# Nanobody design against a DOD-type homing endonuclease domain

The surface covered by the binder comprised the acidic end of a helix, the strand that follows it, part of a neighbouring strand and a loop near the C-terminus. It belonged to a DOD-type homing endonuclease domain-containing protein from the Parcubacteria group, and the binder was a 122-residue nanobody. All structures and binding effects here were computed predictions, with no experimental measurements.

Target sequence: MPFSPRANLKIQIPSWIISNKKYIVRYLRGLYEAEGSYSVHKPTYTYKVRFSNSNISMLENVSKLVTKIGFHPHRSKKMIQLSKKNEVLKFLKLIQFRKY

Starting nanobody: QVQLQESGGGLVQAGGSLRLSCAASGTLSSYNTAGWYRQAPGKEREFVATIYSTGNTYYADSVKGRFTISRDNAKNTVYLQMNSLKPEDTAVYYCAVSKEYAIRKMSVFPYWGQGTQVTVSS

This is the structural model for those sequences.
């Protein structure tokens, strides 16, 4: 029974995940498998990886974790995006979201 | 834009098999992700399987080893082979395609079929 929208739930990341880059990467991998997508189209120079979620706490957590591991995400209303070619390709490889 | 039509659903005994087809009206090869989702009465639509244009496949844990997704770009068709069916597989099955790559992010799919009913009796 949904008794409250997921958008308003506060989601806490276990502290042992935050303390270690390897755990951050594994945590982000699971989140991006569930809520992530990407576009790579070389002829138009389109390089994007996105994470979308209606929960504000989750977006804040993901933005902070992605930043903590060395990336510069852009945040919009319900989405976090990397769109710089070198960051997109590095991030996709790091979290193993796409296999080439 | 593309139109999708599912077929191959029906009534089957537990332990049986069905093969679902999803015919695309356009060029399936231009879509990077194709997938199957299902919705049982009173429940939310849930991920079953996706396949990339590159051939990579991803499955829900509940169907791994029993279901196989495939695509035939020459026939513009996506398939779902369902073996060892269980009553809990009873649902309307929906096909979807996207220009983006995603494993199970449902909101990435702008194009969906109308669904085909699968009923597994015990």
């Amino acid at each position: 029974m949904p008794f409250s929208p997921r958008a308003n739930l506060k989601i806490q990341i276990p502290s042992w995940i935050i303390s270690n880059k390897k755990y951050i990467v594994r945590y982000l991998r699971g989140l991006y498998e569930a809520e992530g997508s990407y576009s790579v189209h070389k002829p138009t120079y389109t390089y994007k990886v996105r994470f979308s979620n209606s929960n504000i706490s989750m977006l804040e957590n993901v933005s902070k974790l992605v930043t903590k591991i060395g990336f510069h995400p852009h945040r919009s209303k319900k989405m976090i995006q990397l769109s710089k070619k070198n960051e997109v390709l590095k991030f996709l490889k790091l979290i193993q979201f796409r296999k080439y | 834009q593309v139109q999708l039509q599912e077929s191959g659903g029906g009534l089957v005994q537990a332990g049986g098999s069905l093969r679902l087809s999803c015919a695309a009206s356009g060029t399936l090869s231009s879509y990077n992700t194709a997938g199957w989702y299902r919705q049982a009465p009173g429940k939310e639509r849930e991920f079953v399987a996706t396949i990339y244009s590159t051939g990579n496949t991803y499955y829900a844990d509940s169907v791994k080893g029993r279901f196989t997704i495939s695509r035939d770009n020459a026939k513009n068709t996506v398939y779902l082979q369902m073996n060892s069916l269980k009553p809990e597989d009873t649902a309307v099955y929906y096909c979807a395609v996207s220009k983006e790559y995603a494993i199970r992010k449902m909101s990435v799919f702008p194009y969906w079929g109308q669904g085909t009913q699968v009923t597994v009796s015990s």

Residues are numbered sequentially along each chain, without an antibody numbering scheme. Mutations always refer to the binder. Each candidate was built on and compared with the reference, the best design up to that point.

## 1. E100D+I103R

In CDR3, binder Glu100 hydrogen-bonded to target Ser37 and formed a salt bridge with Arg50, while binder Ile103 lay against target Glu33 and Phe97. Where E100D+I103R was made, predicted affinity climbed, and the candidate became the reference.

Asp100 rested against target Tyr38 and Ser39, hydrogen-bonding to the latter. Arg103 formed a salt bridge with target Glu33 and a hydrogen bond to the Gln96 backbone. These polar contacts may have outweighed the lost Arg50 pairing and some lost packing nearby, though neither mutation was tested alone.

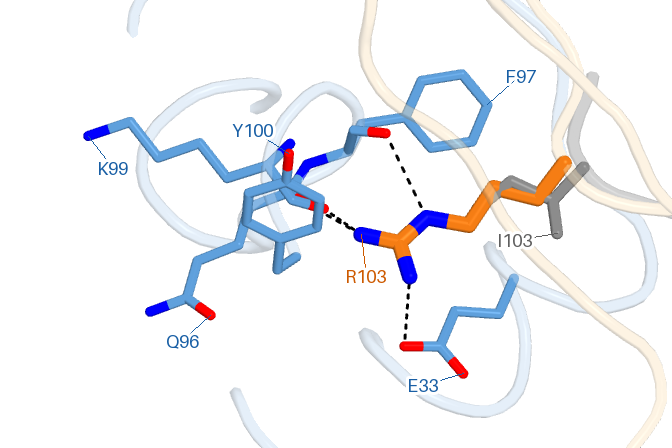
I103R near target Glu33, Gln96 and Phe97, with the old side chain in gray, the new one in orange and target residues in blue. Throughout, dashed lines are the polar contacts of just the one model drawn; some don't hold up in repeat predictions, and the text doesn't count them.

## 2. Y52P+D100N

Binder Tyr52, in CDR2, leaned on target Arg98, and binder Asp100 hydrogen-bonded to target Ser39. After Y52P+D100N, predicted affinity was much lower, and the reference stood.

The candidate could not be placed reliably on the target. Proline removed an aromatic ring and may have distorted CDR2, while asparagine removed a negative charge near target Arg50. Either could have been responsible.

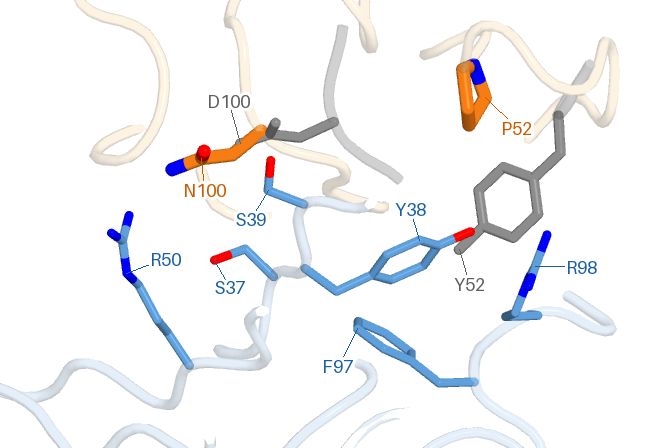
D100N and Y52P with target Tyr38, Ser39, Arg50 and Arg98.

## 3. R103L+V108R

Binder Arg103 paired with target Glu33, whereas binder Val108 only grazed target Ser37. Modelled binding after R103L+V108R deteriorated sharply, so both mutations were dropped.

No dependable binding orientation emerged. Leucine could not form the salt bridge, but the starting design had managed with isoleucine there, so the long, charged Arg108 may also have interfered.

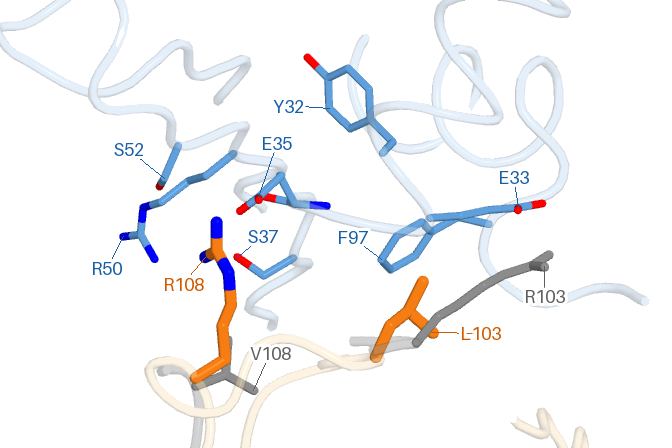
R103L and V108R overlaid on the reference pose, with target Glu33, Ser37, Arg50 and Phe97.

## 4. Y58F+K105Q

Binder Tyr58 brushed target Phe97, Arg98 and Lys99. Binder Lys105 lay along target Glu35 and Gly36, hydrogen-bonding to the Glu35 backbone, Ser37 and Ser52. The predicted change in binding for Y58F+K105Q was a large decrease, and the reference was kept.

Phe58 had no lasting contact. Gln105 still hydrogen-bonded to target Glu35 and Ser52, but binder Asp100 lost its packing against the strand. A neutral amide was probably a poor substitute for a positive charge beside Glu35, although the missing tyrosine hydroxyl may also have mattered.

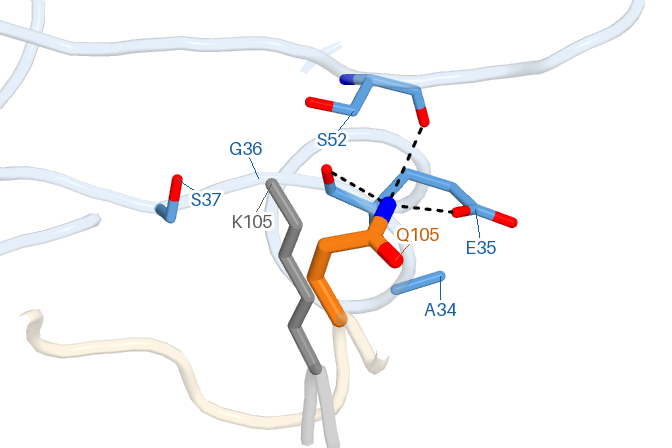
K105Q with target Glu35, Gly36, Ser37 and Ser52.

## 5. Y52Q+Y101D

Binder Tyr52 and Tyr101 both rested on target Arg98. Tyr101 also hydrogen-bonded to it and met target Tyr38 through both packing and backbone hydrogen bonding. In the Y52Q+Y101D variant, the predicted interaction was greatly weakened, and the candidate was discarded.

Its position on the target was uncertain. Aspartate might in principle pair with Arg98, but the result suggested that this arginine was better served by aromatic rings.

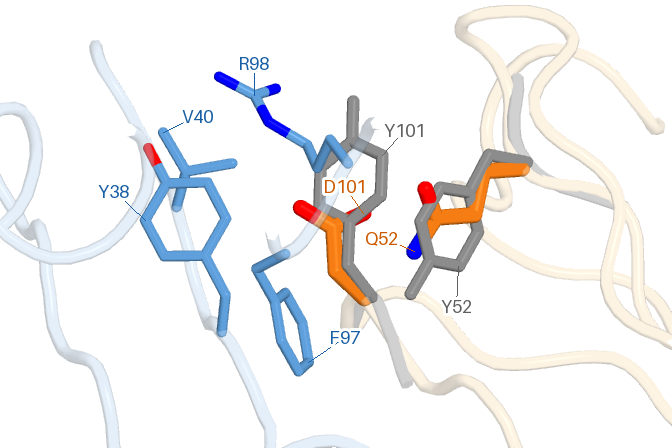
Y101D and Y52Q superimposed on the reference pose, with target Tyr38, Val40, Phe97 and Arg98.

## 6. N32W+R103K

Binder Asn32, in CDR1, made slight contact with target Val40, and binder Arg103 bridged target Glu33 and the Gln96 backbone. Under N32W+R103K, computed affinity moved steeply downward, leaving the reference unchanged.

No convincing complex was obtained. Lysine kept the charge but lacked arginine's broad hydrogen-bonding group, and tryptophan may have been too bulky at the edge of the interface.

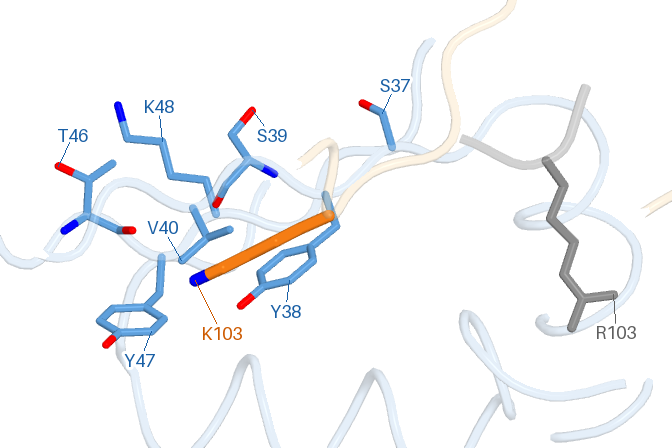
R103K laid onto the reference pose, with target Ser37, Tyr38, Ser39 and Val40.

## 7. Y101N+K105W

Binder Tyr101 spanned target Tyr38 and Arg98, while binder Lys105 reached target Glu35, Ser37 and Ser52. Where Y101N+K105W was made, predicted affinity fell a long way, and neither mutation was retained.

The binder found no well-defined placement. Asparagine probably offered too little packing surface, and tryptophan brought a large, uncharged ring to a polar site.

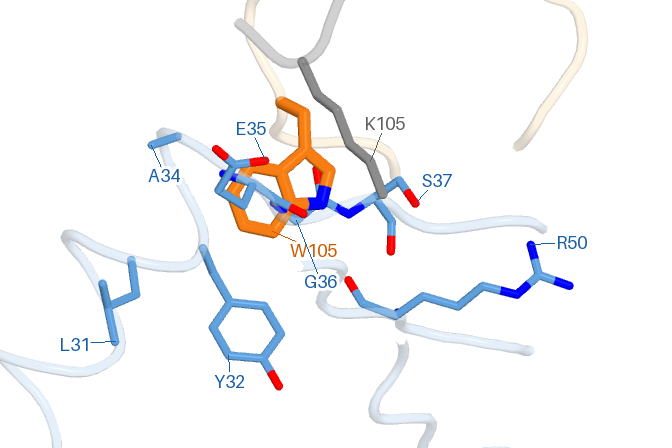
K105W overlaid on the reference pose, with target Glu35, Gly36, Ser37 and Arg50.

## 8. N56Y+Y101L

Binder Asn56 lightly touched target Arg98 and Lys99, and binder Tyr101 lay against target Tyr38 and Arg98. After N56Y+Y101L, expected affinity was far lower, so the reference remained.

The binding mode was unresolved. Leucine lacked tyrosine's ring and hydroxyl, suggesting that hydrophobicity alone was insufficient at position 101, though Tyr56 could also have crowded the target loop.

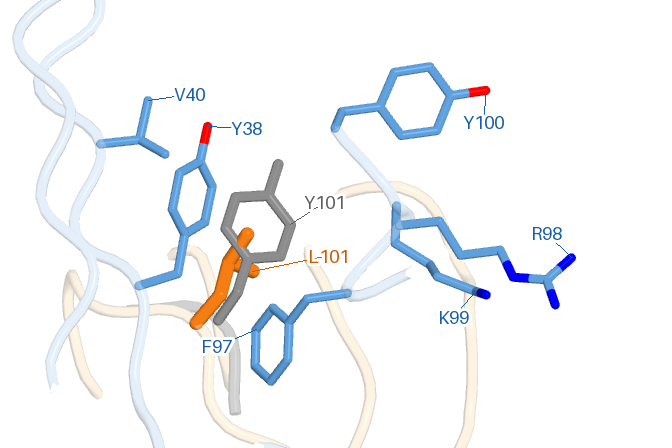
Y101L with target Tyr38, Val40, Phe97 and Arg98.

## 9. Y58D+D100E

Binder Tyr58 skimmed the target's C-terminal loop, and binder Asp100 sat against target Tyr38 and Ser39. Predicted binding after Y58D+D100E deteriorated greatly, and the candidate was set aside.

Asp58 made no consistent contact. Glu100 regained its original bonds to target Ser37 and Arg50, but the binder shifted, bringing CDR2 against target Tyr100. Binder Arg103 lost its bonds to target Glu33 and Gln96, so the restored salt bridge may have come at the expense of the wider fit.

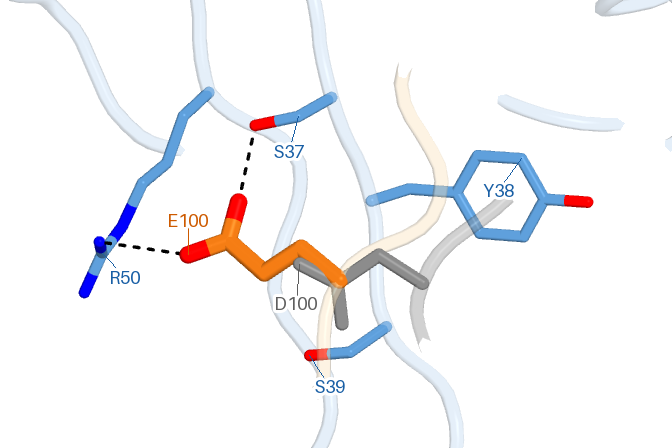
D100E with target Ser37, Tyr38, Ser39 and Arg50.

## 10. T54I+Y58W

In CDR2, binder Thr54 had no persistent target contact, and Tyr58 only brushed target Phe97, Arg98 and Lys99. The predicted change in binding for T54I+Y58W was an increase, and this candidate became the reference.

Ile54 packed against target Arg98, and Trp58 against Lys99. Binder Tyr52 gained a hydrogen bond to the target Phe97 backbone, while binder Asn56 and Arg103 settled against target Lys99 and Phe97, respectively. Arginine and lysine have long hydrocarbon stems, and covering these with larger nonpolar groups plausibly seated CDR2 more closely. The credit belonged to the pair.

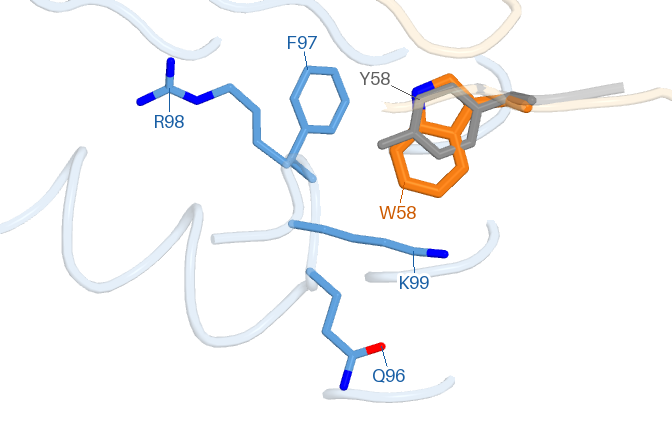
Y58W with target Phe97, Arg98 and Lys99.

## 11. R104K+V108Y

Binder Arg104 held target Glu33 through a salt bridge, packing and backbone hydrogen bonding, while binder Val108 grazed target Ser37. In the R104K+V108Y variant, the modelled interaction was severely weakened, and the reference was kept.

No trustworthy placement was found. Lysine may not have reproduced arginine's geometry against the carboxylate, or tyrosine may have been too large at position 108.

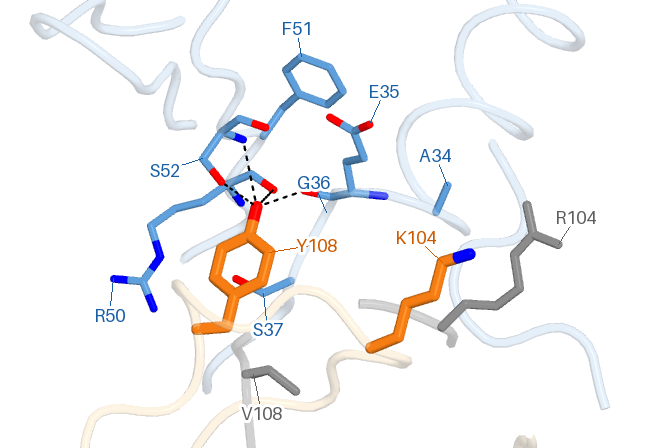
V108Y and R104K with target Glu35, Ser37, Arg50 and Ser52.

## 12. G55N+P110A

Neither binder Gly55, in CDR2, nor Pro110, in CDR3, made lasting contact with the target. Under G55N+P110A, predicted affinity moved upward, and both mutations entered the reference.

Asn55 and Ala110 also lacked stable contacts, so the interface did not explain the gain. An indirect effect on loop shape was possible.

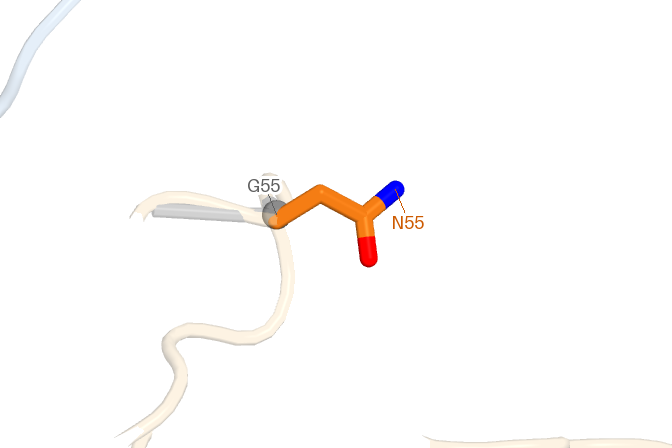
G55N, with no target residue close enough to be drawn.

## 13. Y52R+R103W

Binder Tyr52 lay on target Arg98 and hydrogen-bonded to the Phe97 backbone. Binder Arg103 packed against target Phe97 and paired with Glu33. Where Y52R+R103W was made, computed affinity dropped sharply, and the reference stood.

Trp103 kept the packing without the salt bridge, and Arg52 hardly reached target Arg98 and Tyr100. The binder shifted, and its Asn56 and Trp58 left target Lys99. Repulsion from the basic loop and the lost charge pairing probably both contributed.

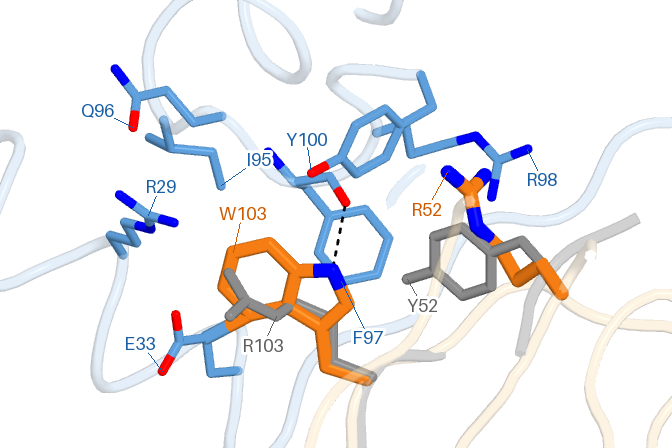
R103W and Y52R with target Glu33, Phe97, Arg98 and Tyr100.

## 14. Y52R+N56H

Binder Tyr52 engaged target Phe97 and Arg98, while binder Asn56 rested on target Lys99 and hydrogen-bonded to its backbone. After Y52R+N56H, predicted affinity was much lower, so neither mutation was carried forward.

Arg52 made only glancing contacts, and His56 lay against target Tyr100 instead. Binder Trp58 lost target Lys99, and binder Tyr101 lost packing on target Arg98. Both Y52R candidates had loosened this region, which pointed to arginine as a likely mismatch, although it was never tested alone.

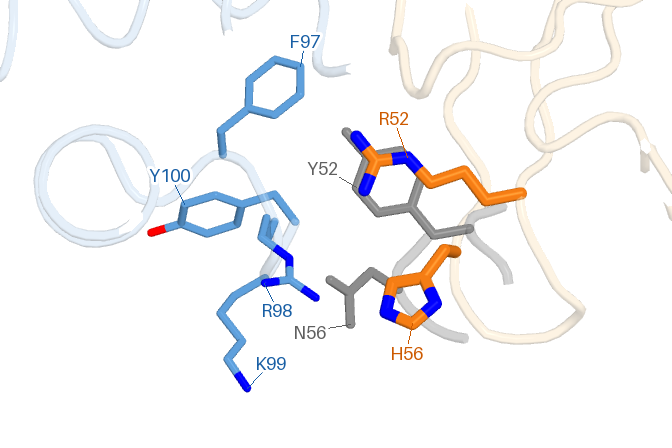
Y52R and N56H with target Phe97, Arg98, Lys99 and Tyr100.

## 15. I54T+R104L

Binder Ile54 packed against target Arg98, and binder Arg104 formed a salt bridge with target Glu33. Modelled binding after I54T+R104L deteriorated substantially, and the reference was unchanged.

Thr54 met target Tyr100 instead, and Leu104 scarcely touched target Glu33 and Ala34. Binder Asn56, Arg103 and Lys105 also lost contacts. Removing nonpolar cover from the loop and a charge from beside the helix probably loosened both areas.

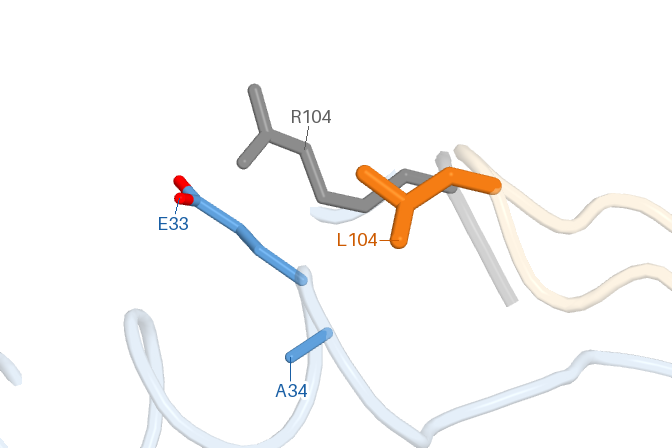
R104L with target Glu33 and Ala34.

## 16. W58Y+K105R

Binder Trp58 rested on target Lys99, while binder Lys105 lay along target Glu35 and Gly36, hydrogen-bonding to the Glu35 backbone and Ser52. In the W58Y+K105R variant, the predicted interaction was greatly weakened, and the reference was kept.

Tyr58 left Lys99 and only brushed target Glu33. Arg105 hydrogen-bonded to target Ser37 and Ser52 but lost the Glu35 backbone bond and Gly36 packing, and binder Arg104 lost packing on target Glu33. The smaller ring at 58 and the broader charged group at 105 may each have fitted less well.

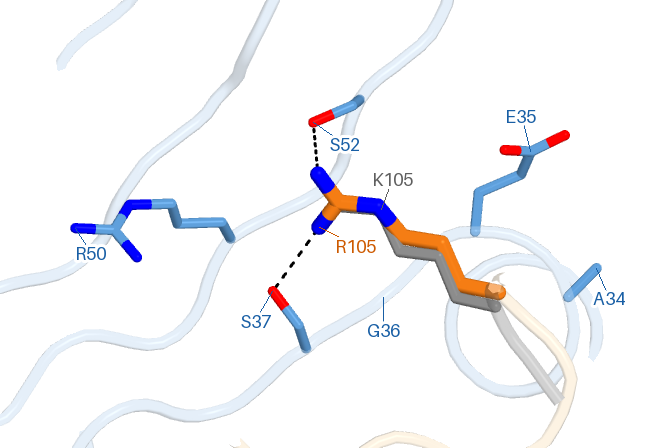
K105R with target Glu35, Gly36, Ser37 and Ser52.

## What the predictions favored

The best design was candidate 12, carrying T54I+G55N+Y58W+E100D+I103R+P110A. Its interface was modelled with confidence, and its predicted binding was far better than that of the starting nanobody.

Final nanobody: QVQLQESGGGLVQAGGSLRLSCAASGTLSSYNTAGWYRQAPGKEREFVATIYSINNTWYADSVKGRFTISRDNAKNTVYLQMNSLKPEDTAVYYCAVSKDYARRKMSVFAYWGQGTQVTVSS

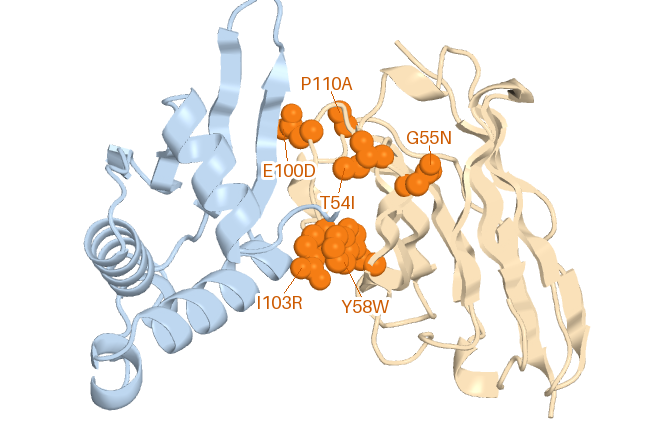
The final complex, with the target in pale blue, the binder in pale orange and side chains that differ from the start as orange spheres.

Because mutations came in pairs, preferences at single positions remained inferences. At the acidic helix end, the predictions favored binder Arg103 and Arg104 paired with target Glu33, and binder Lys105 beside target Glu35, Gly36 and Ser52. Along the strand, they favored a short acid, binder Asp100, at target Ser39. They also favored the aromatic binder Tyr101, which paired its backbone with target Tyr38 and reached Val40 and Arg98.

The basic C-terminal loop was best matched by uncharged CDR2 residues: binder Tyr52 and Ile54 on target Arg98, and binder Asn56 and Trp58 on target Lys99, supported by hydrogen bonds to the loop backbone.

The predictions argued against replacing binder Tyr52 or Tyr101 with non-aromatic residues, placing arginine against the basic loop, or enlarging binder positions 32 and 108. They also disfavored removing the positive charges at binder positions 103 to 105, or even exchanging arginine and lysine there.